The starting design was a 115-residue nanobody (VHH) modelled against a DUF718 domain protein from Penicillium digitatum. It lay across two helical stretches of the target and a neighbouring loop, using CDR2, CDR1 and part of its framework. All structures and binding effects described here were computed, and none was measured.

Target sequence: MAQPQPRRFAQIVHLKPSAVAAYKECHAKVWPEILQKIKECNIVDYSIYFDNDRTLFATFKYVGTDIEADMESMRSSSKMREWWNMTDGMQVG

Starting nanobody sequence: QVQLVESGGALVQPGGSLRLSCAASGFTLPITLIRWYRQAPGKEREWVAGMLVKSGYTSYEDSVKGRFTISRDDARNTVYLQMNSLKPEDTAVYYCNVYSDRDYWGQGTQVTVSS

Residues are numbered sequentially along each chain, without an antibody numbering scheme. In CDR2, L52 rested against target A22, E25, C26 and M86, while K54 and S55 hydrogen-bonded to target E25. Binder Y57 covered target A22, M86 and M90, and S59 also met M86. In CDR1, L33 lay against target W31, and R35 formed a salt bridge with target E82. From the framework, Y37 hydrogen-bonded to target K79 and E82, and W47 leaned on target E82 and N85. Each mutant was compared with its parent, the best design at that point.

## Mutant 1: L52->G/S55->T/Y99->W

Predicted affinity fell sharply with L52->G/S55->T/Y99->W, and the parent was kept. No reliable complex was obtained. Glycine removed the side chain lying between the target helices, threonine added a branch beside target E25, and tryptophan enlarged a CDR3 residue that had only grazed target K29. Their effects could not be separated.

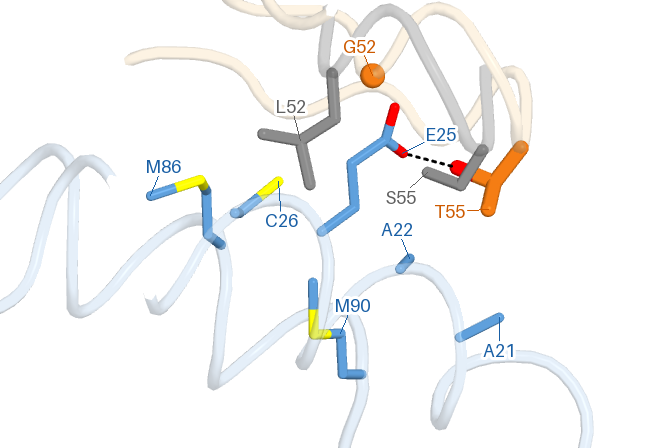
L52->G and S55->T near target A22, E25, C26 and M86, with old side chains gray, new ones orange and target residues blue. In every panel, a dashed line is a polar contact in that particular model; some don't hold up in repeat predictions, and the text doesn't count them.

## Mutant 2: R35->Y

The CDR1 mutation R35->Y underperformed badly in silico and was discarded. Arginine had paired with target E82, although it also sat near the positive K79. Neutral tyrosine could not form that salt bridge, which may explain why the mutant could not be placed with confidence.

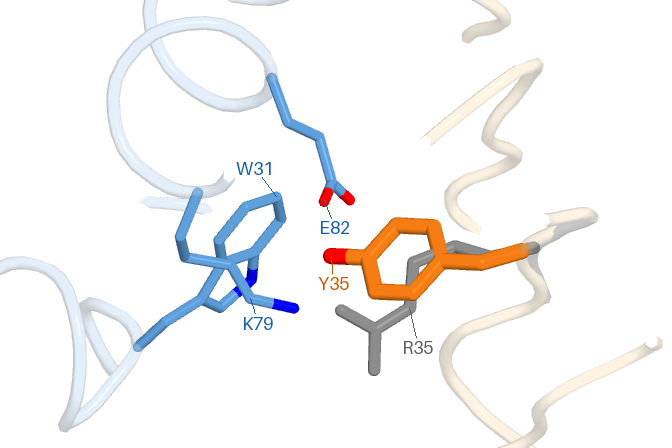
R35->Y laid onto the parent's pose, beside target W31, K79 and E82.

## Mutant 3: T32->H/Y57->W/Y99->F

With T32->H/Y57->W/Y99->F, predicted affinity rose, and this mutant became the parent. Binder W57 kept contact with target A22 and M90 and lay against A19 and G89, but lost tyrosine's contact with M86 and its hydrogen bonds to the target backbone. In CDR3, F99 settled against target K29, which H32 in CDR1 now brushed along with E25. A broad indole plausibly suited the exposed patch of alanine and glycine, though no single mutation could be credited.

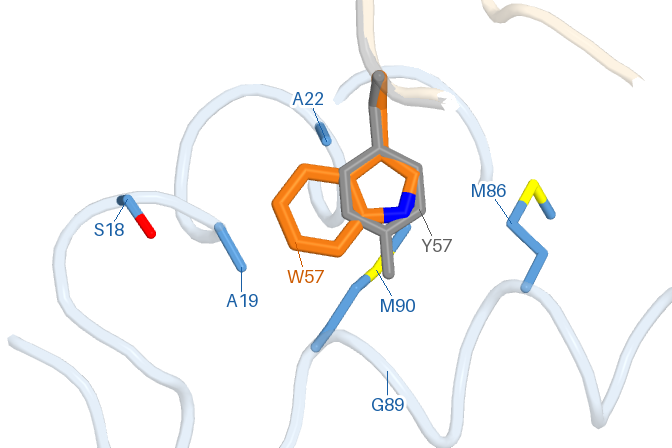
Y57->W among target A19, A22, M86, G89 and M90.

## Mutant 4: W57->K

W57->K in CDR2 caused a steep fall in predicted affinity and was not retained. Its binding mode was uncertain. Tryptophan had covered target A19, A22, G89 and M90, a largely nonpolar patch where a slender lysine would probably bury less surface and find no partner for its charge.

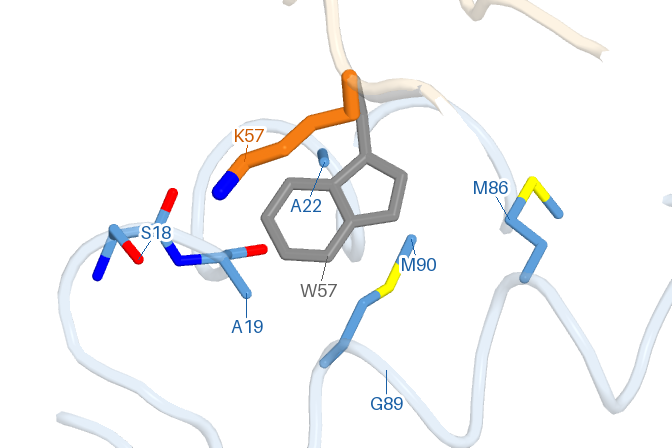
W57->K superimposed on the parent's pose, near target A19, A22, G89 and M90.

## Mutant 5: H32->Y/L52->F/W57->Y

The combination H32->Y/L52->F/W57->Y fell far short of the parent in silico and was dropped. The model gave no dependable arrangement. Tyrosine at binder position 57 had been compatible with the starting interface, so suspicion fell more on the larger rings at 32, near target K29, and at 52, near target C26 and M86. Neither was tested alone here.

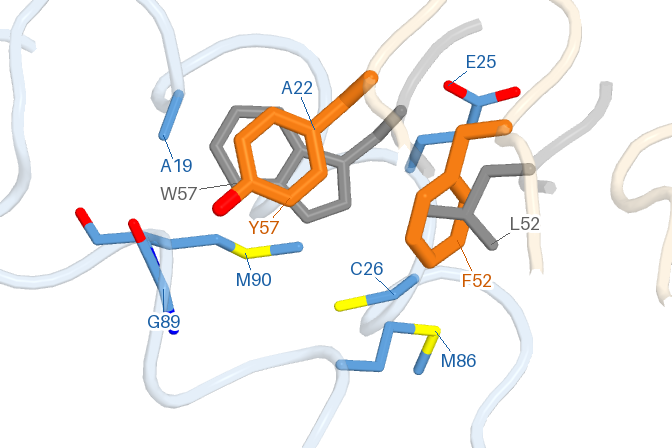
W57->Y and L52->F beside target A22, E25, C26, M86 and M90.

## Mutant 6: W57->R

For W57->R, predicted affinity dropped markedly, leaving the parent in place. The complex could not be modelled convincingly. Arginine has a flat end group but, like lysine, would bring a charge to the patch between target A19 and M90. Both results suggested that this surface preferred a neutral aromatic ring.

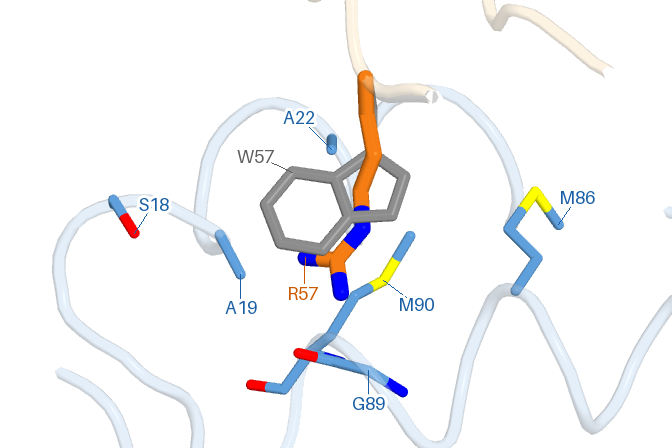
R57 from W57->R shown on the parent's pose, with target A19, A22, G89 and M90.

## Mutant 7: S55->Y

S55->Y, also in CDR2, greatly underperformed the parent in silico and was set aside. Serine had fitted against target A22 and hydrogen-bonded to E25. A bulky ring probably could not preserve that close approach to the helix, although the structure was too uncertain to show this.

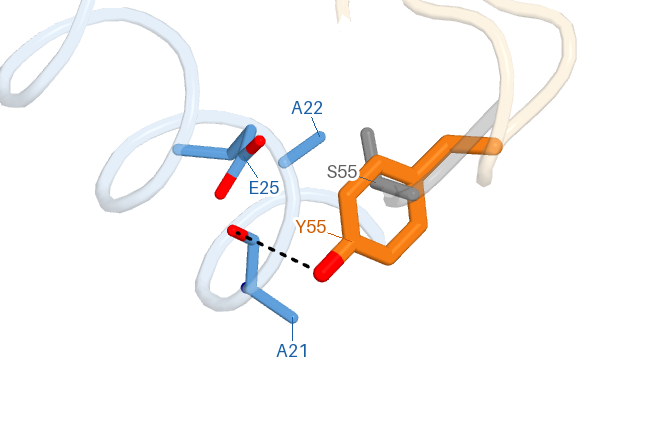
S55->Y next to target A21, A22 and E25.

## Mutant 8: R35->Y

R35->Y was next made in the parent carrying H32, W57 and F99, and predicted affinity again fell heavily. The mutant had no well-defined placement and was rejected. The three inherited mutations apparently did not compensate for losing the salt bridge to target E82.

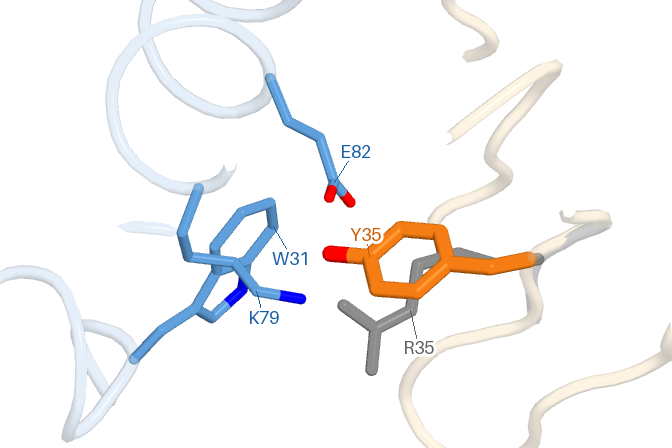
R35->Y overlaid on the parent's pose, with target W31, K79 and E82.

## Mutant 9: R35->G

A large fall in predicted affinity followed R35->G, so arginine stayed. No trustworthy complex emerged. Glycine could not crowd the target, so bulk alone was unlikely to explain the results at this position. The loss of the charge facing target E82 was common to both replacements.

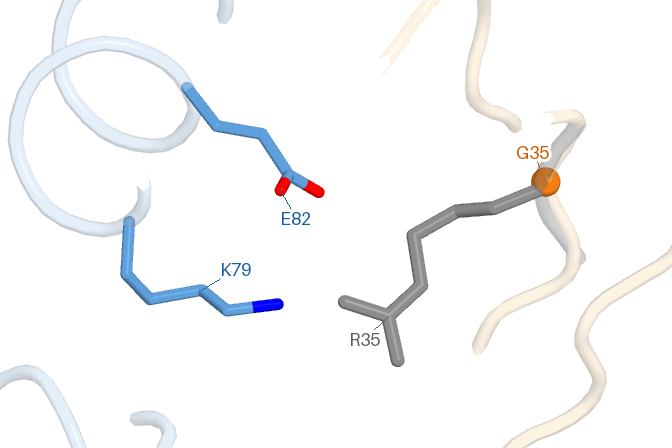
R35->G placed on the parent's pose, opposite target K79 and E82.

## Mutant 10: S59->K

The CDR2 mutation S59->K performed far worse than the parent in silico and was not carried forward. Serine had rested against target M86. Lysine may have placed its charge too near that hydrophobic side chain, but its actual contacts could not be established.

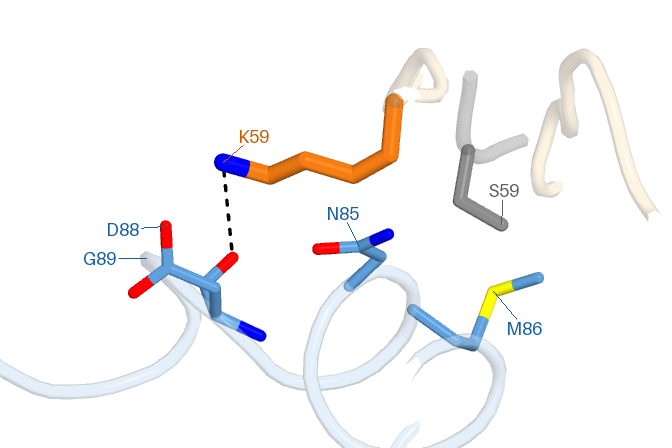
S59->K near target N85, M86, D88 and G89.

## Mutant 11: R35->W

R35->W lowered predicted affinity substantially, and the parent stood. The indole might have been expected to suit nearby target W31, yet the model found no credible docking. As with tyrosine and glycine, the likeliest cost was the missing ion pair with target E82.

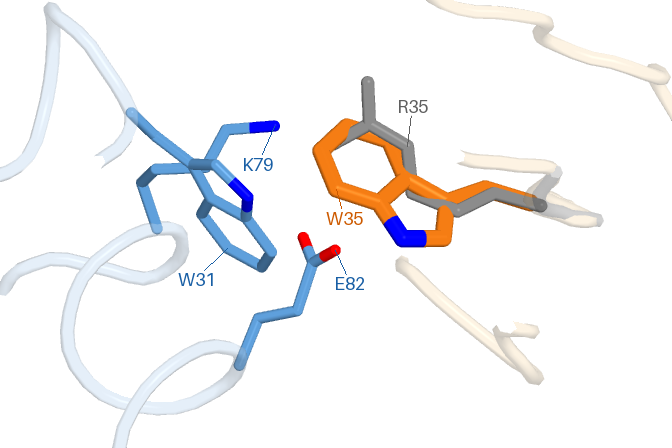
R35->W mapped onto the parent's pose, alongside target W31, K79 and E82.

## Mutant 12: D103->S

With D103->S in CDR3, predicted affinity fell steeply, and aspartate was retained. Binder D103 had sat close to target E33, so removing its charge should have relieved a repulsion. Instead, the complex became poorly defined. The contacts did not explain this result, though aspartate may have helped shape CDR3.

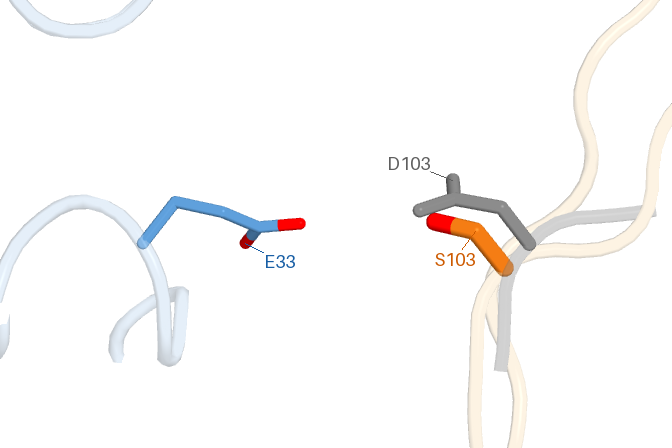
D103->S opposite target E33.

## Mutant 13: L52->Y

L52->Y outperformed the parent in silico and replaced it. Tyrosine gave up leucine's contact with target A22, kept those with E25, C26 and M86, and added a hydrogen bond to W31. Elsewhere, binder Y37, W47 and S55 gained packing with target E82, M86 and A21, respectively. The ring seemed to fill the space between the helices while bringing a polar group within reach of the target loop.

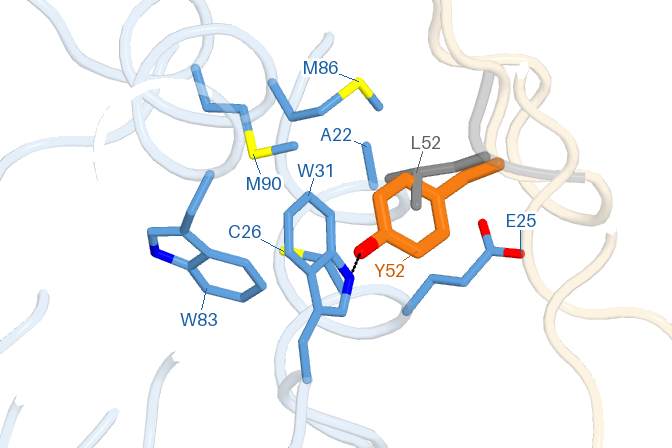
L52->Y among target A22, E25, C26, W31 and M86.

## Mutant 14: Y52->I/K54->N/S55->P

Predicted affinity was far lower for Y52->I/K54->N/S55->P, which was abandoned. No secure binding mode remained. Isoleucine could not hydrogen-bond to target W31, asparagine shortened a side chain lying along target E25, and proline lacked both the hydroxyl and the backbone NH of serine. Any of these could have loosened CDR2.

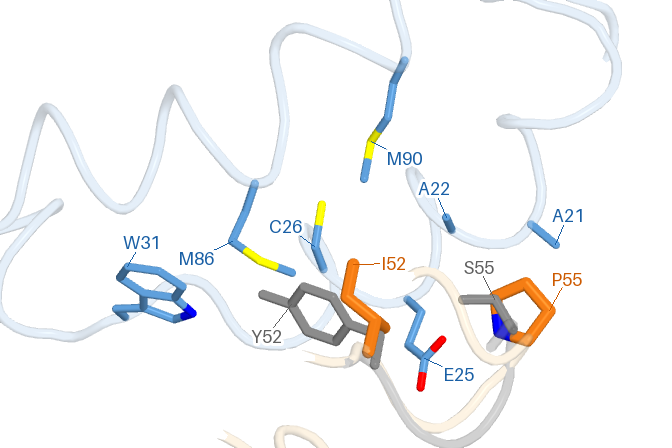
Y52->I and S55->P laid onto the parent's pose, near target A22, E25, C26 and W31.

## Mutant 15: S59->Y

S59->Y raised predicted affinity and gave the next parent. Serine had touched target M86 and hydrogen-bonded to the backbone of N85. Tyrosine lost that bond but lay against target W31, E82 and M86 and hydrogen-bonded to E82. Given the lysine result, a neutral ring with a polar tip probably mattered more than length.

The surroundings also adjusted. Binder E46 gained a hydrogen bond to target S78, W57 reached target M86, and W47 exchanged target M86 for R81. Binder S100 lost a backbone hydrogen bond to target K29.

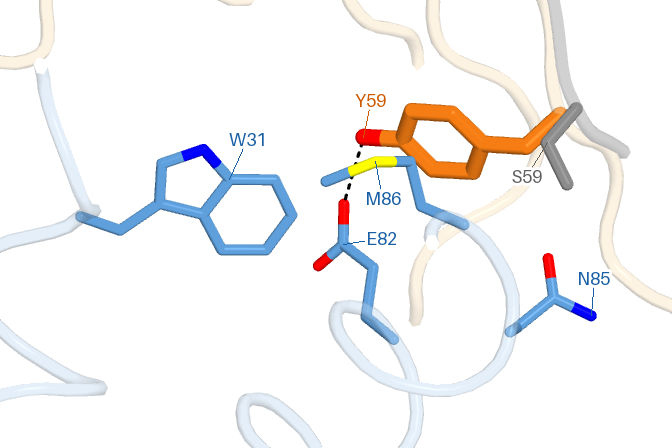
S59->Y beside target W31, E82, N85 and M86.

## Mutant 16: R35->S/S55->K/S100->G

R35->S/S55->K/S100->G underperformed by a wide margin in silico and was discarded. Its placement was unresolved. Losing the salt bridge to target E82 might have been enough, judging from the single mutants. Lysine at 55 offered a charge to target E25 but replaced a snugly fitted serine, while glycine at 100 altered a residue only lightly touching target K29.

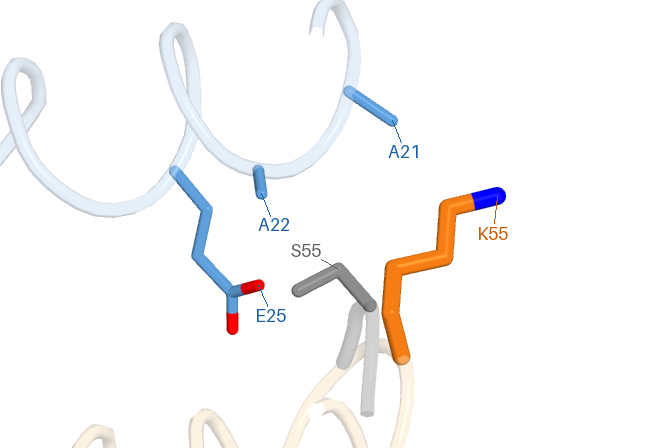
S55->K superimposed on the parent's pose, by target A21, A22 and E25.

## Mutant 17: R35->Y/S55->Y/W57->F

Predicted affinity dropped a long way with R35->Y/S55->Y/W57->F, and the parent was unchanged. The model could not settle on a complex. Both tyrosine mutations had already been damaging alone. Phenylalanine also lacked the NH with which binder W57 could hydrogen-bond to the backbone of target M86, but its own effect remained unknown.

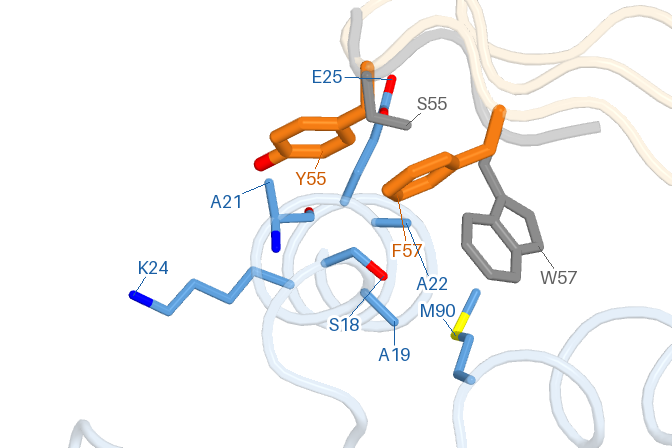
W57->F and S55->Y overlaid on the parent's pose, near target A19, A22, E25 and M90.

## Mutant 18: H32->I/Y52->F/W57->R

H32->I/Y52->F/W57->R did much worse than the parent in silico and was not adopted. The nanobody was modelled in a different pose. Binder I32 met target F9 and I67 instead of K29, F52 lay against target E68, M71, E72 and V92, and R57 formed a salt bridge with target E72. Losing the hydroxyl at 52 and the indole at 57 plausibly undermined the original site, and the new contacts evidently did not compensate.

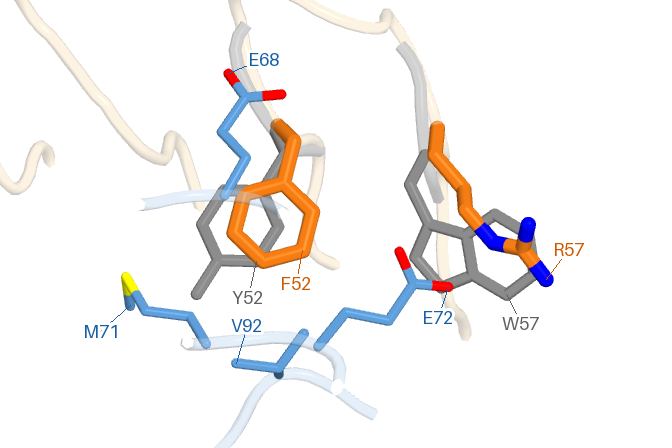
Y52->F and W57->R with the old binder laid onto the new pose, beside target E68, M71, E72 and V92.

## The resulting design

The best design overall was mutant 15, carrying T32->H/L52->Y/Y57->W/S59->Y/Y99->F. It far outperformed the starting nanobody in silico, and its interface was predicted with confidence.

Final nanobody sequence: QVQLVESGGALVQPGGSLRLSCAASGFTLPIHLIRWYRQAPGKEREWVAGMYVKSGWTYYEDSVKGRFTISRDDARNTVYLQMNSLKPEDTAVYYCNVFSDRDYWGQGTQVTVSS

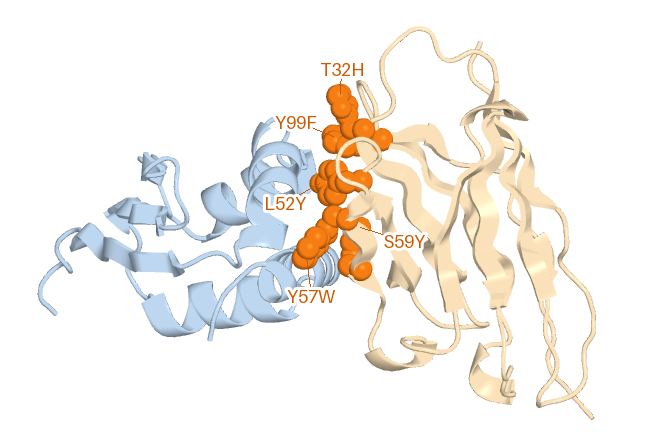
The final complex, with the target pale blue, the binder pale orange and the side chains that differ from the start as orange spheres.

The predictions favored aromatic CDR2 residues gathered around target M86, each also able to form a hydrogen bond. Y52 bonded to target W31 and Y59 to target E82, and each raised predicted affinity alone. W57 covered target A19, A22, G89 and M90. In the final model, H32 and F99 flanked target K29, with F99 extending to W31 and P32, although these two and W57 had been introduced only as a group.

The predictions also favored keeping the polar anchors: binder R35 and Y37 facing target E82, and the small S55, with K54, holding target E25. They disfavored replacing R35 with a neutral residue, putting a bulky ring at 55, or placing a positive charge at 57 or 59. Binder D103 was also best left in place, despite its apparent repulsion with target E33.